User: The target is a RelE/ParE family toxin of a type II toxin-antitoxin system from Bacillaceae.

Target sequence: MEIKSNNDYEVIWIDRARIKLAEMSKFNIDPNLVFRRSLSLLSKDPKKVAYDLVNTDNDVGYEFNGYYWILINNVIVIYEVLDNENKVLVDASFFANTAWAHYVFWHIEPEDWDDIKF

Starting nanobody, numbered sequentially: EVQLQASGGGLVQAGGSLRLSCAASGRIDDKYSMAWFRQAPGKEREFVTAIIIALGATSYTDSVKGRFTISRDNAKNTVYLEMNSLKPEDTAVYYCATFRLRLGGYRLTTDRIDYWGQGTQVTVSS

The two are predicted to dock like this:
Amino acid sequence: MEIKSNNDYEVIWIDRARIKLAEMSKFNIDPNLVFRRSLSLLSKDPKKVAYDLVNTDNDVGYEFNGYYWILINNVIVIYEVLDNENKVLVDASFFANTAWAHYVFWHIEPEDWDDIKF
Amino acid sequence: EVQLQASGGGLVQAGGSLRLSCAASGRIDDKYSMAWFRQAPGKEREFVTAIIIALGATSYTDSVKGRFTISRDNAKNTVYLEMNSLKPEDTAVYYCATFRLRLGGYRLTTDRIDYWGQGTQVTVSS
């Protein structure tokens, strides 16, 4: 029997990442659209669609070093790919257009340091 | 392969203004962004500014904040650098560059650049 390639990964958001996504409705985005697009994008070829691996010295992001990430509608989606289980685990999400994210991920210094919470 | 066409350099008096342009050829997707670097005589090439194309977010080195503005023309895939209140210490060859967007706490350095354009000379006289 020739095995037809099944590239569909099961995409699973862990609770903390899903809760963070839901909270982003305050940033004028549709969290459900981001969720549905993540299922579509990450189920096929999750390593190819990634922007890159996380690689940061920042204490906040350090635990995700080596994980994949992508942007969906200004949401940073951080995930790992479990090839042996054919699964993608979304471990974290962040809204990318905050002073915190600009500083933490791209060294963009804020105009007001009170906008930054670690 | 991406080709970058930088233009707009020249000679200007201190306090003056210039607008640099950088047009990208080939494919640019949301994984890539654009930056300006500059190299003064006898110094290493240094970061000036970047725009994260997917987000519209911008970053500036301290010495140019409030004087330089990076912007993008969505229709032409062109990035501009508006340089105002120019000072003699802004004299340099200015390079536009493309880089893959990374999720990390590092400042953008020359070793992270995927492709460089040819430089354009900016000379600011007193």

Expert: Every structure and outcome discussed here is a computational prediction, not a measurement.

User: What happens in the first trial, with A57→P and S59→L in the binder's CDR2?

Expert: The pair is predicted to be strongly deleterious. Originally, A57 rests against target H102 and S59 against target I108. The variant cannot be placed reliably on the target, so its contacts offer no explanation. The starting design remains the running best.

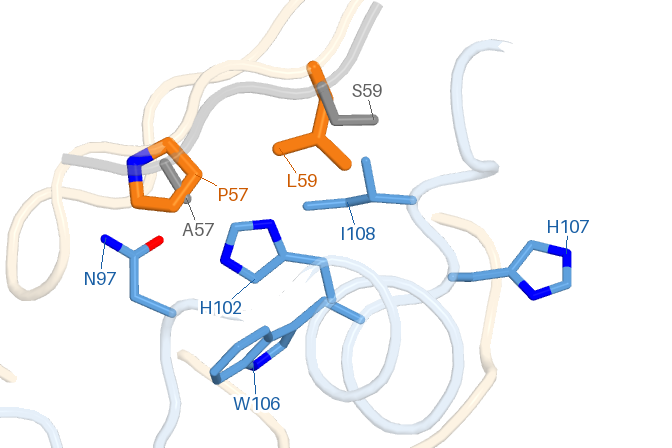
A57→P and S59→L near target H102, W106 and I108, with old side chains gray, new ones orange and target residues blue. Throughout, dashed lines are the polar contacts of just the one model drawn; the text counts only contacts that most of the models share.

User: What about G104→F and L108→I in CDR3?

Expert: This variant is far superior by the score, and both edits enter the running best. G104 offers only a backbone hydrogen bond to target F105. Phenylalanine keeps that bond, adds one to target T56, and nestles among target V54, T56, N58, V60, G61, F64, I78, V104 and F105. Binder position 108 makes no lasting contact with either side chain.

Elsewhere, binder R102, G105 and Y106 gain hydrogen bonds, while D30, K31 and I52 give up contacts. Filling a largely hydrophobic pocket plausibly explains the gain, although the edits are not tested separately.

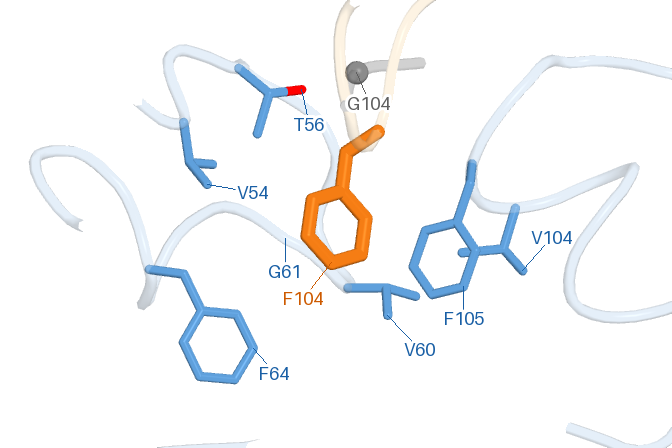
G104→F among target V54, V60, F64, V104 and F105.

User: How do F104→G and Y106→F, both in CDR3, compare with that?

Expert: The result is inferior by the score, so the running best stands. Glycine retains the backbone hydrogen bonds but vacates the pocket. Binder Y106 lies against target D57 and hydrogen bonds to the backbone of target D57 and N58, whereas phenylalanine, lacking the hydroxyl, only grazes the surface. Either loss could matter, and the returning contacts of binder D30, K31 and I52 do not compensate.

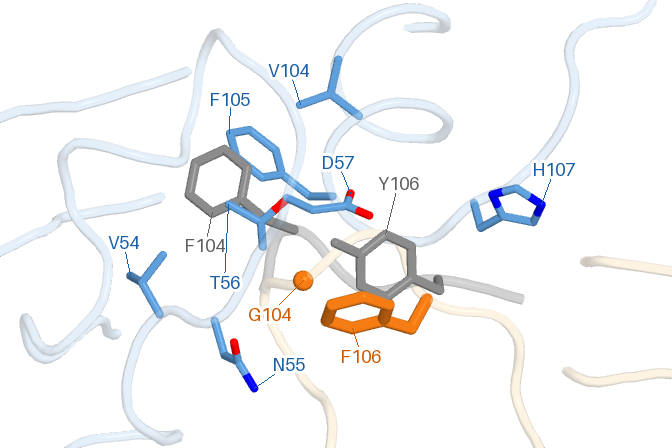
F104→G and Y106→F beside target T56, D57 and F105.

User: And L103→Y with R107→Q in the same loop?

Expert: By the model, this design is much less likely to bind, and it is dropped. L103 sits in a hydrophobic cluster of target W69, I76, I78, F105 and W106, while tyrosine reaches only target V54 and F105. Glutamine preserves R107's contact with target H107 but loses its salt bridge to target E109. The binder also shifts, breaking the salt bridge from its R100 to target D52. Tyrosine may be too bulky here, though the lost charge could contribute.

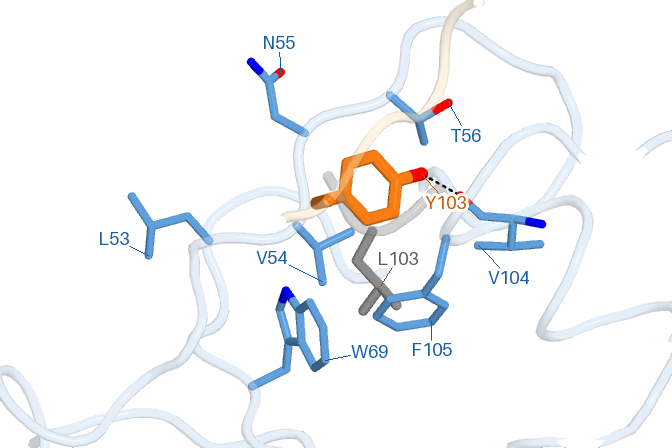
L103→Y with target V54, W69 and F105.

User: What comes of S59→G in CDR2 with L103→I in CDR3?

Expert: Together they are predicted to be deleterious, and neither is kept. Glycine loses most of serine's contact with target I108. Isoleucine still meets target W69, I76 and F105 and adds V54, but no longer reaches I78 or W106. Since it branches closer to the backbone than leucine, shape may matter here alongside hydrophobicity, but the effect cannot be separated from that of S59→G.

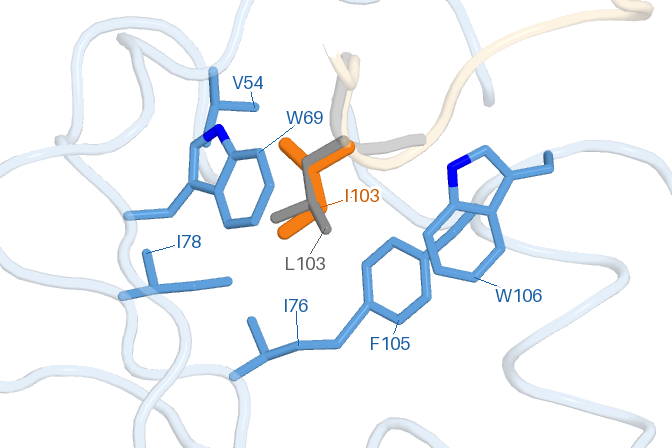
L103→I amid target W69, I76, I78, F105 and W106.

User: How does the binder fare with L103→A and F104→L?

Expert: It is far inferior by the score, leaving the running best unchanged. These CDR3 neighbors normally cover adjoining hydrophobic patches, around target W69 and F64 respectively. Smaller side chains would presumably fill both less well, but no dependable binding arrangement emerges to show it.

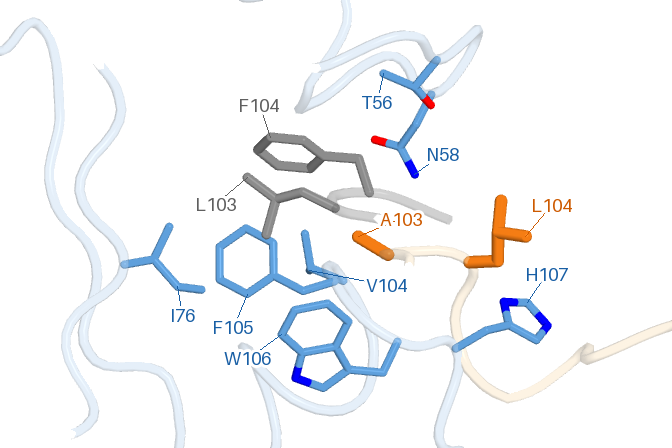
L103→A and F104→L overlaid on the earlier design's pose, near target T56, I76, F105 and W106.

User: What if A57→S in CDR2 accompanies F104→G?

Expert: The model makes this variant much less likely to bind, so it is set aside. In the running best, A57 touches target H102 and F104 fills its pocket. The variant's placement is too uncertain to give contacts. Removing the ring is a reasonable suspect, since every trial that removes it fares worse, though always alongside another edit.

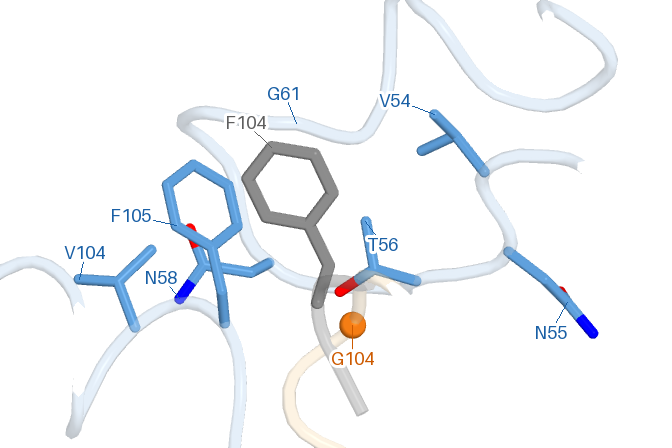
F104→G near target V54, T56, G61 and F105.

User: What does L55→F in CDR2 do alone?

Expert: It is predicted to be deleterious, and leucine stays. L55 fits against target L71, N74, A96, N97 and W106, with a backbone hydrogen bond to N97. Phenylalanine retains the hydrophobic partners but loses both asparagines, including that bond. This single edit suggests that a rigid ring fits this partly polar site less well than leucine does.

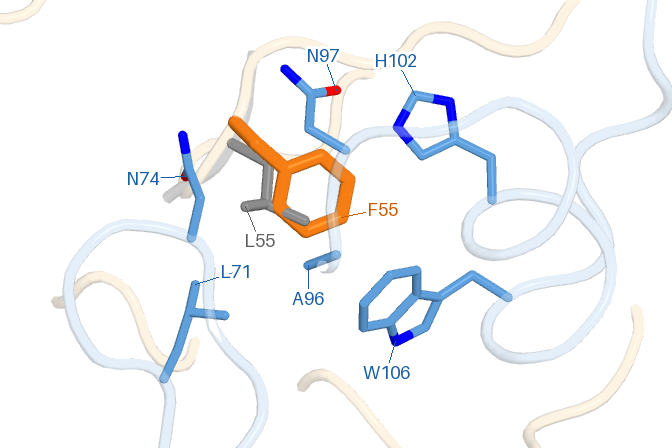
L55→F beside target L71, N74, A96, N97 and W106.

User: What about D30→N in CDR1 with L101→F in CDR3?

Expert: By the score, the combination is far inferior and is not carried forward. D30 only brushes target Y51, whereas L101 lies against the rings of target Y51, W69 and W106. Phenylalanine might crowd those rings, but that is conjecture because the variant has no trustworthy placement.

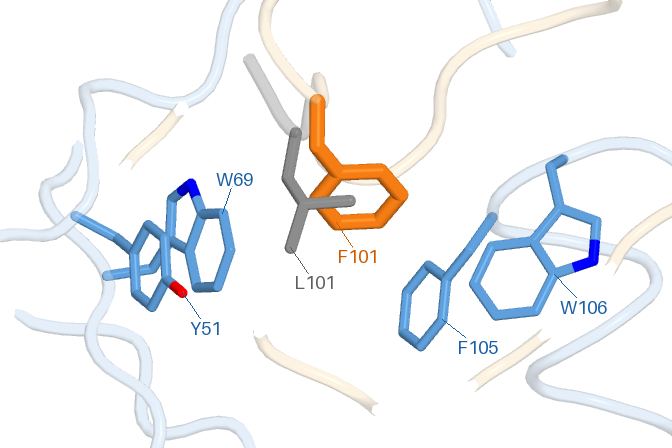
L101→F among target Y51, W69 and W106.

User: And D30→Y in CDR1 with A54→M in CDR2?

Expert: These edits are predicted to be strongly deleterious, and both are discarded. Beforehand, D30 and A54 lightly touch target Y51, with A54 also skimming target L71 and N74. Tyrosine finds no stable partner, while methionine presses against target Y51 and L71. The binder moves, and its A57, S59 and F104 lose contact with target H102, I108 and V104, respectively. Added bulk may gain local contact at the expense of the wider fit.

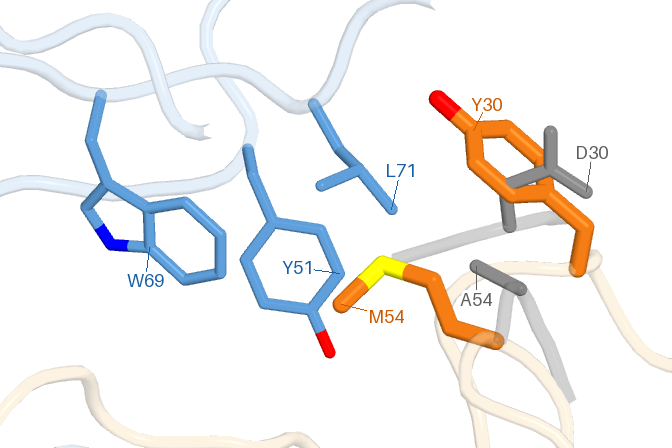
A54→M and D30→Y with target Y51, W69 and L71.

User: How do T58→S in CDR2 and L103→D in CDR3 turn out?

Expert: Binding becomes much less likely, by the model, so the running best holds. T58 has only a glancing contact with target I108, while L103 occupies the hydrophobic cluster. No reliable complex is predicted for the variant, but burying aspartate's charge among nonpolar side chains would be expected to be costly.

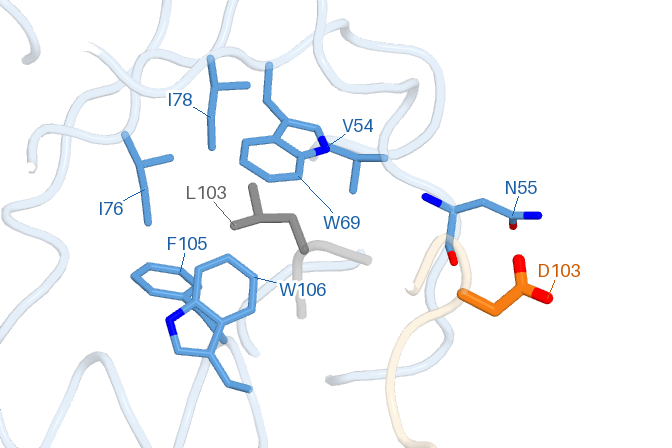
L103→D overlaid on the earlier design's pose, among target W69, I76, I78 and F105.

User: What follows from L103→G and G105→D in CDR3?

Expert: The design is far inferior by the score and is not retained. Glycine removes the side chain that L103 places in the cluster. Aspartate replaces a flexible glycine whose backbone hydrogen bonds to that of target F105. Either could unsettle the loop, but the model cannot position the variant well enough to say.

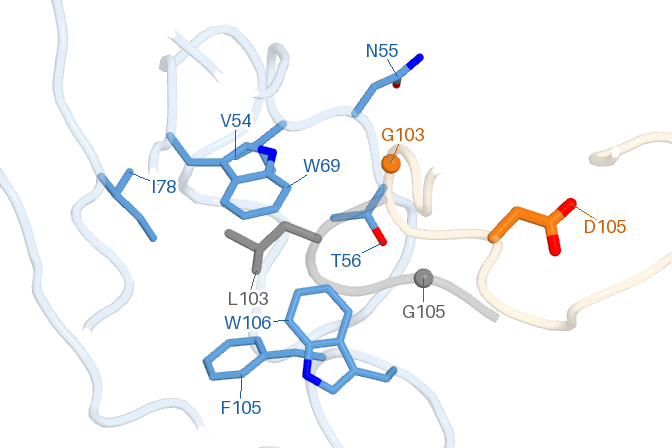
L103→G and G105→D overlaid on the earlier design's pose, near target T56, W69, F105 and W106.

User: What is the effect of R112→S in CDR3?

Expert: It is predicted to be beneficial and joins the running best. Neither arginine nor serine contacts the target consistently. Elsewhere, binder I52 gains contact with target W106, and binder R102 gains a backbone hydrogen bond to it. Binder F104 loses target I78, and binder Y106 loses its bond to target N58. An indirect effect on loop shape is possible, but the contacts do not clearly explain the gain.

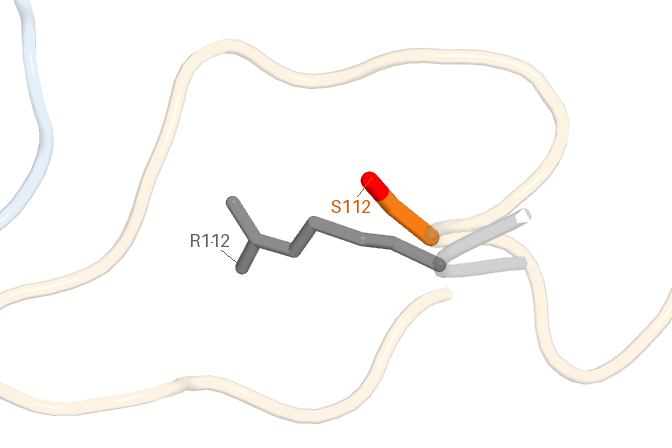
R112→S, with no target residue near enough to draw.

User: How do A57→P and S59→L in CDR2 behave on this background?

Expert: They are inferior to the running best by the score and are left out. This time the complex can be modelled: proline keeps alanine's contact with target H102, and leucine keeps serine's with target I108. However, binder L103 loses target W106, hinting that changes in CDR2 can disturb the fit of CDR3.

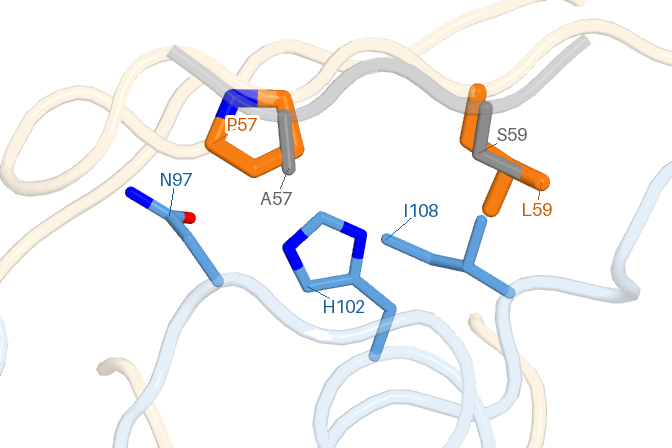
A57→P and S59→L beside target N97, H102 and I108.

User: And S59→L in CDR2 with L101→P in CDR3?

Expert: The predicted effect is strongly deleterious, so neither is adopted. S59 normally meets target I108, and L101 meets target Y51, W69 and W106. The variant yields no credible arrangement on the target. Proline could both reduce contact with those rings and constrain the backbone, though its effect is not isolated.

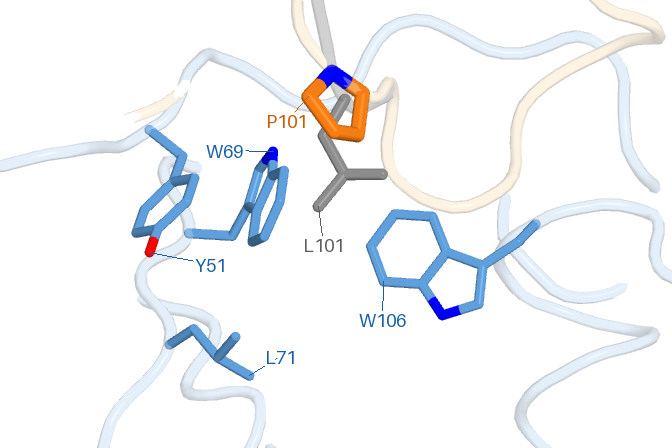
L101→P near target Y51, W69, L71 and W106.

User: Which design is best overall?

Expert: The design carrying G104→F, L108→I and R112→S is best. It is far superior to the start by the score, and its interface is predicted with moderate confidence.

Final sequence: EVQLQASGGGLVQAGGSLRLSCAASGRIDDKYSMAWFRQAPGKEREFVTAIIIALGATSYTDSVKGRFTISRDNAKNTVYLEMNSLKPEDTAVYYCATFRLRLFGYRITTDSIDYWGQGTQVTVSS

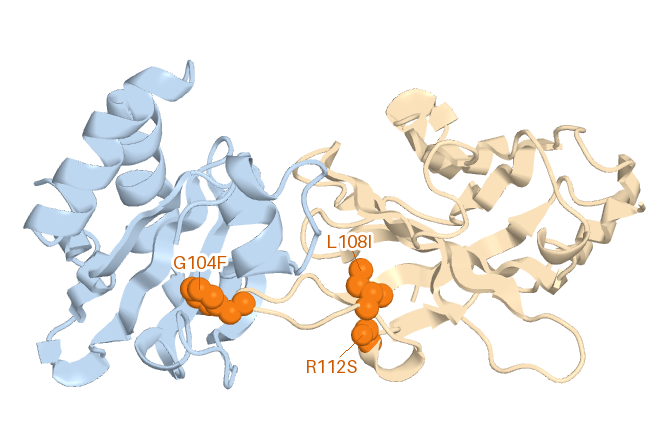
The whole final complex, with the target pale blue, the binder pale orange and the side chains from G104→F, L108→I and R112→S as orange spheres.

User: What does this target want from a binder?

Expert: The predictions favor a hydrophobic stretch in CDR3: leucine at 101 against target Y51, W69 and W106, leucine at 103 in the cluster around target I76 and I78, and phenylalanine at 104 reaching target V60 and F64. Polar contacts surround it. Binder G105 hydrogen bonds to the backbone of target F105, binder Y106 bonds to target D57, and binder R100 and R107 form salt bridges with target D52 and E109. In CDR2, the model favors leucine at 55 and retaining the small residues at 54, 57 and 59. Away from the interface, it prefers serine to arginine at binder position 112.

The predictions argue against a ring at binder position 55. Less firmly, because the evidence comes from paired edits, they also disfavor phenylalanine or proline at 101, shrinking, reshaping or charging L103, removing the ring at 104, and adding bulk to CDR2.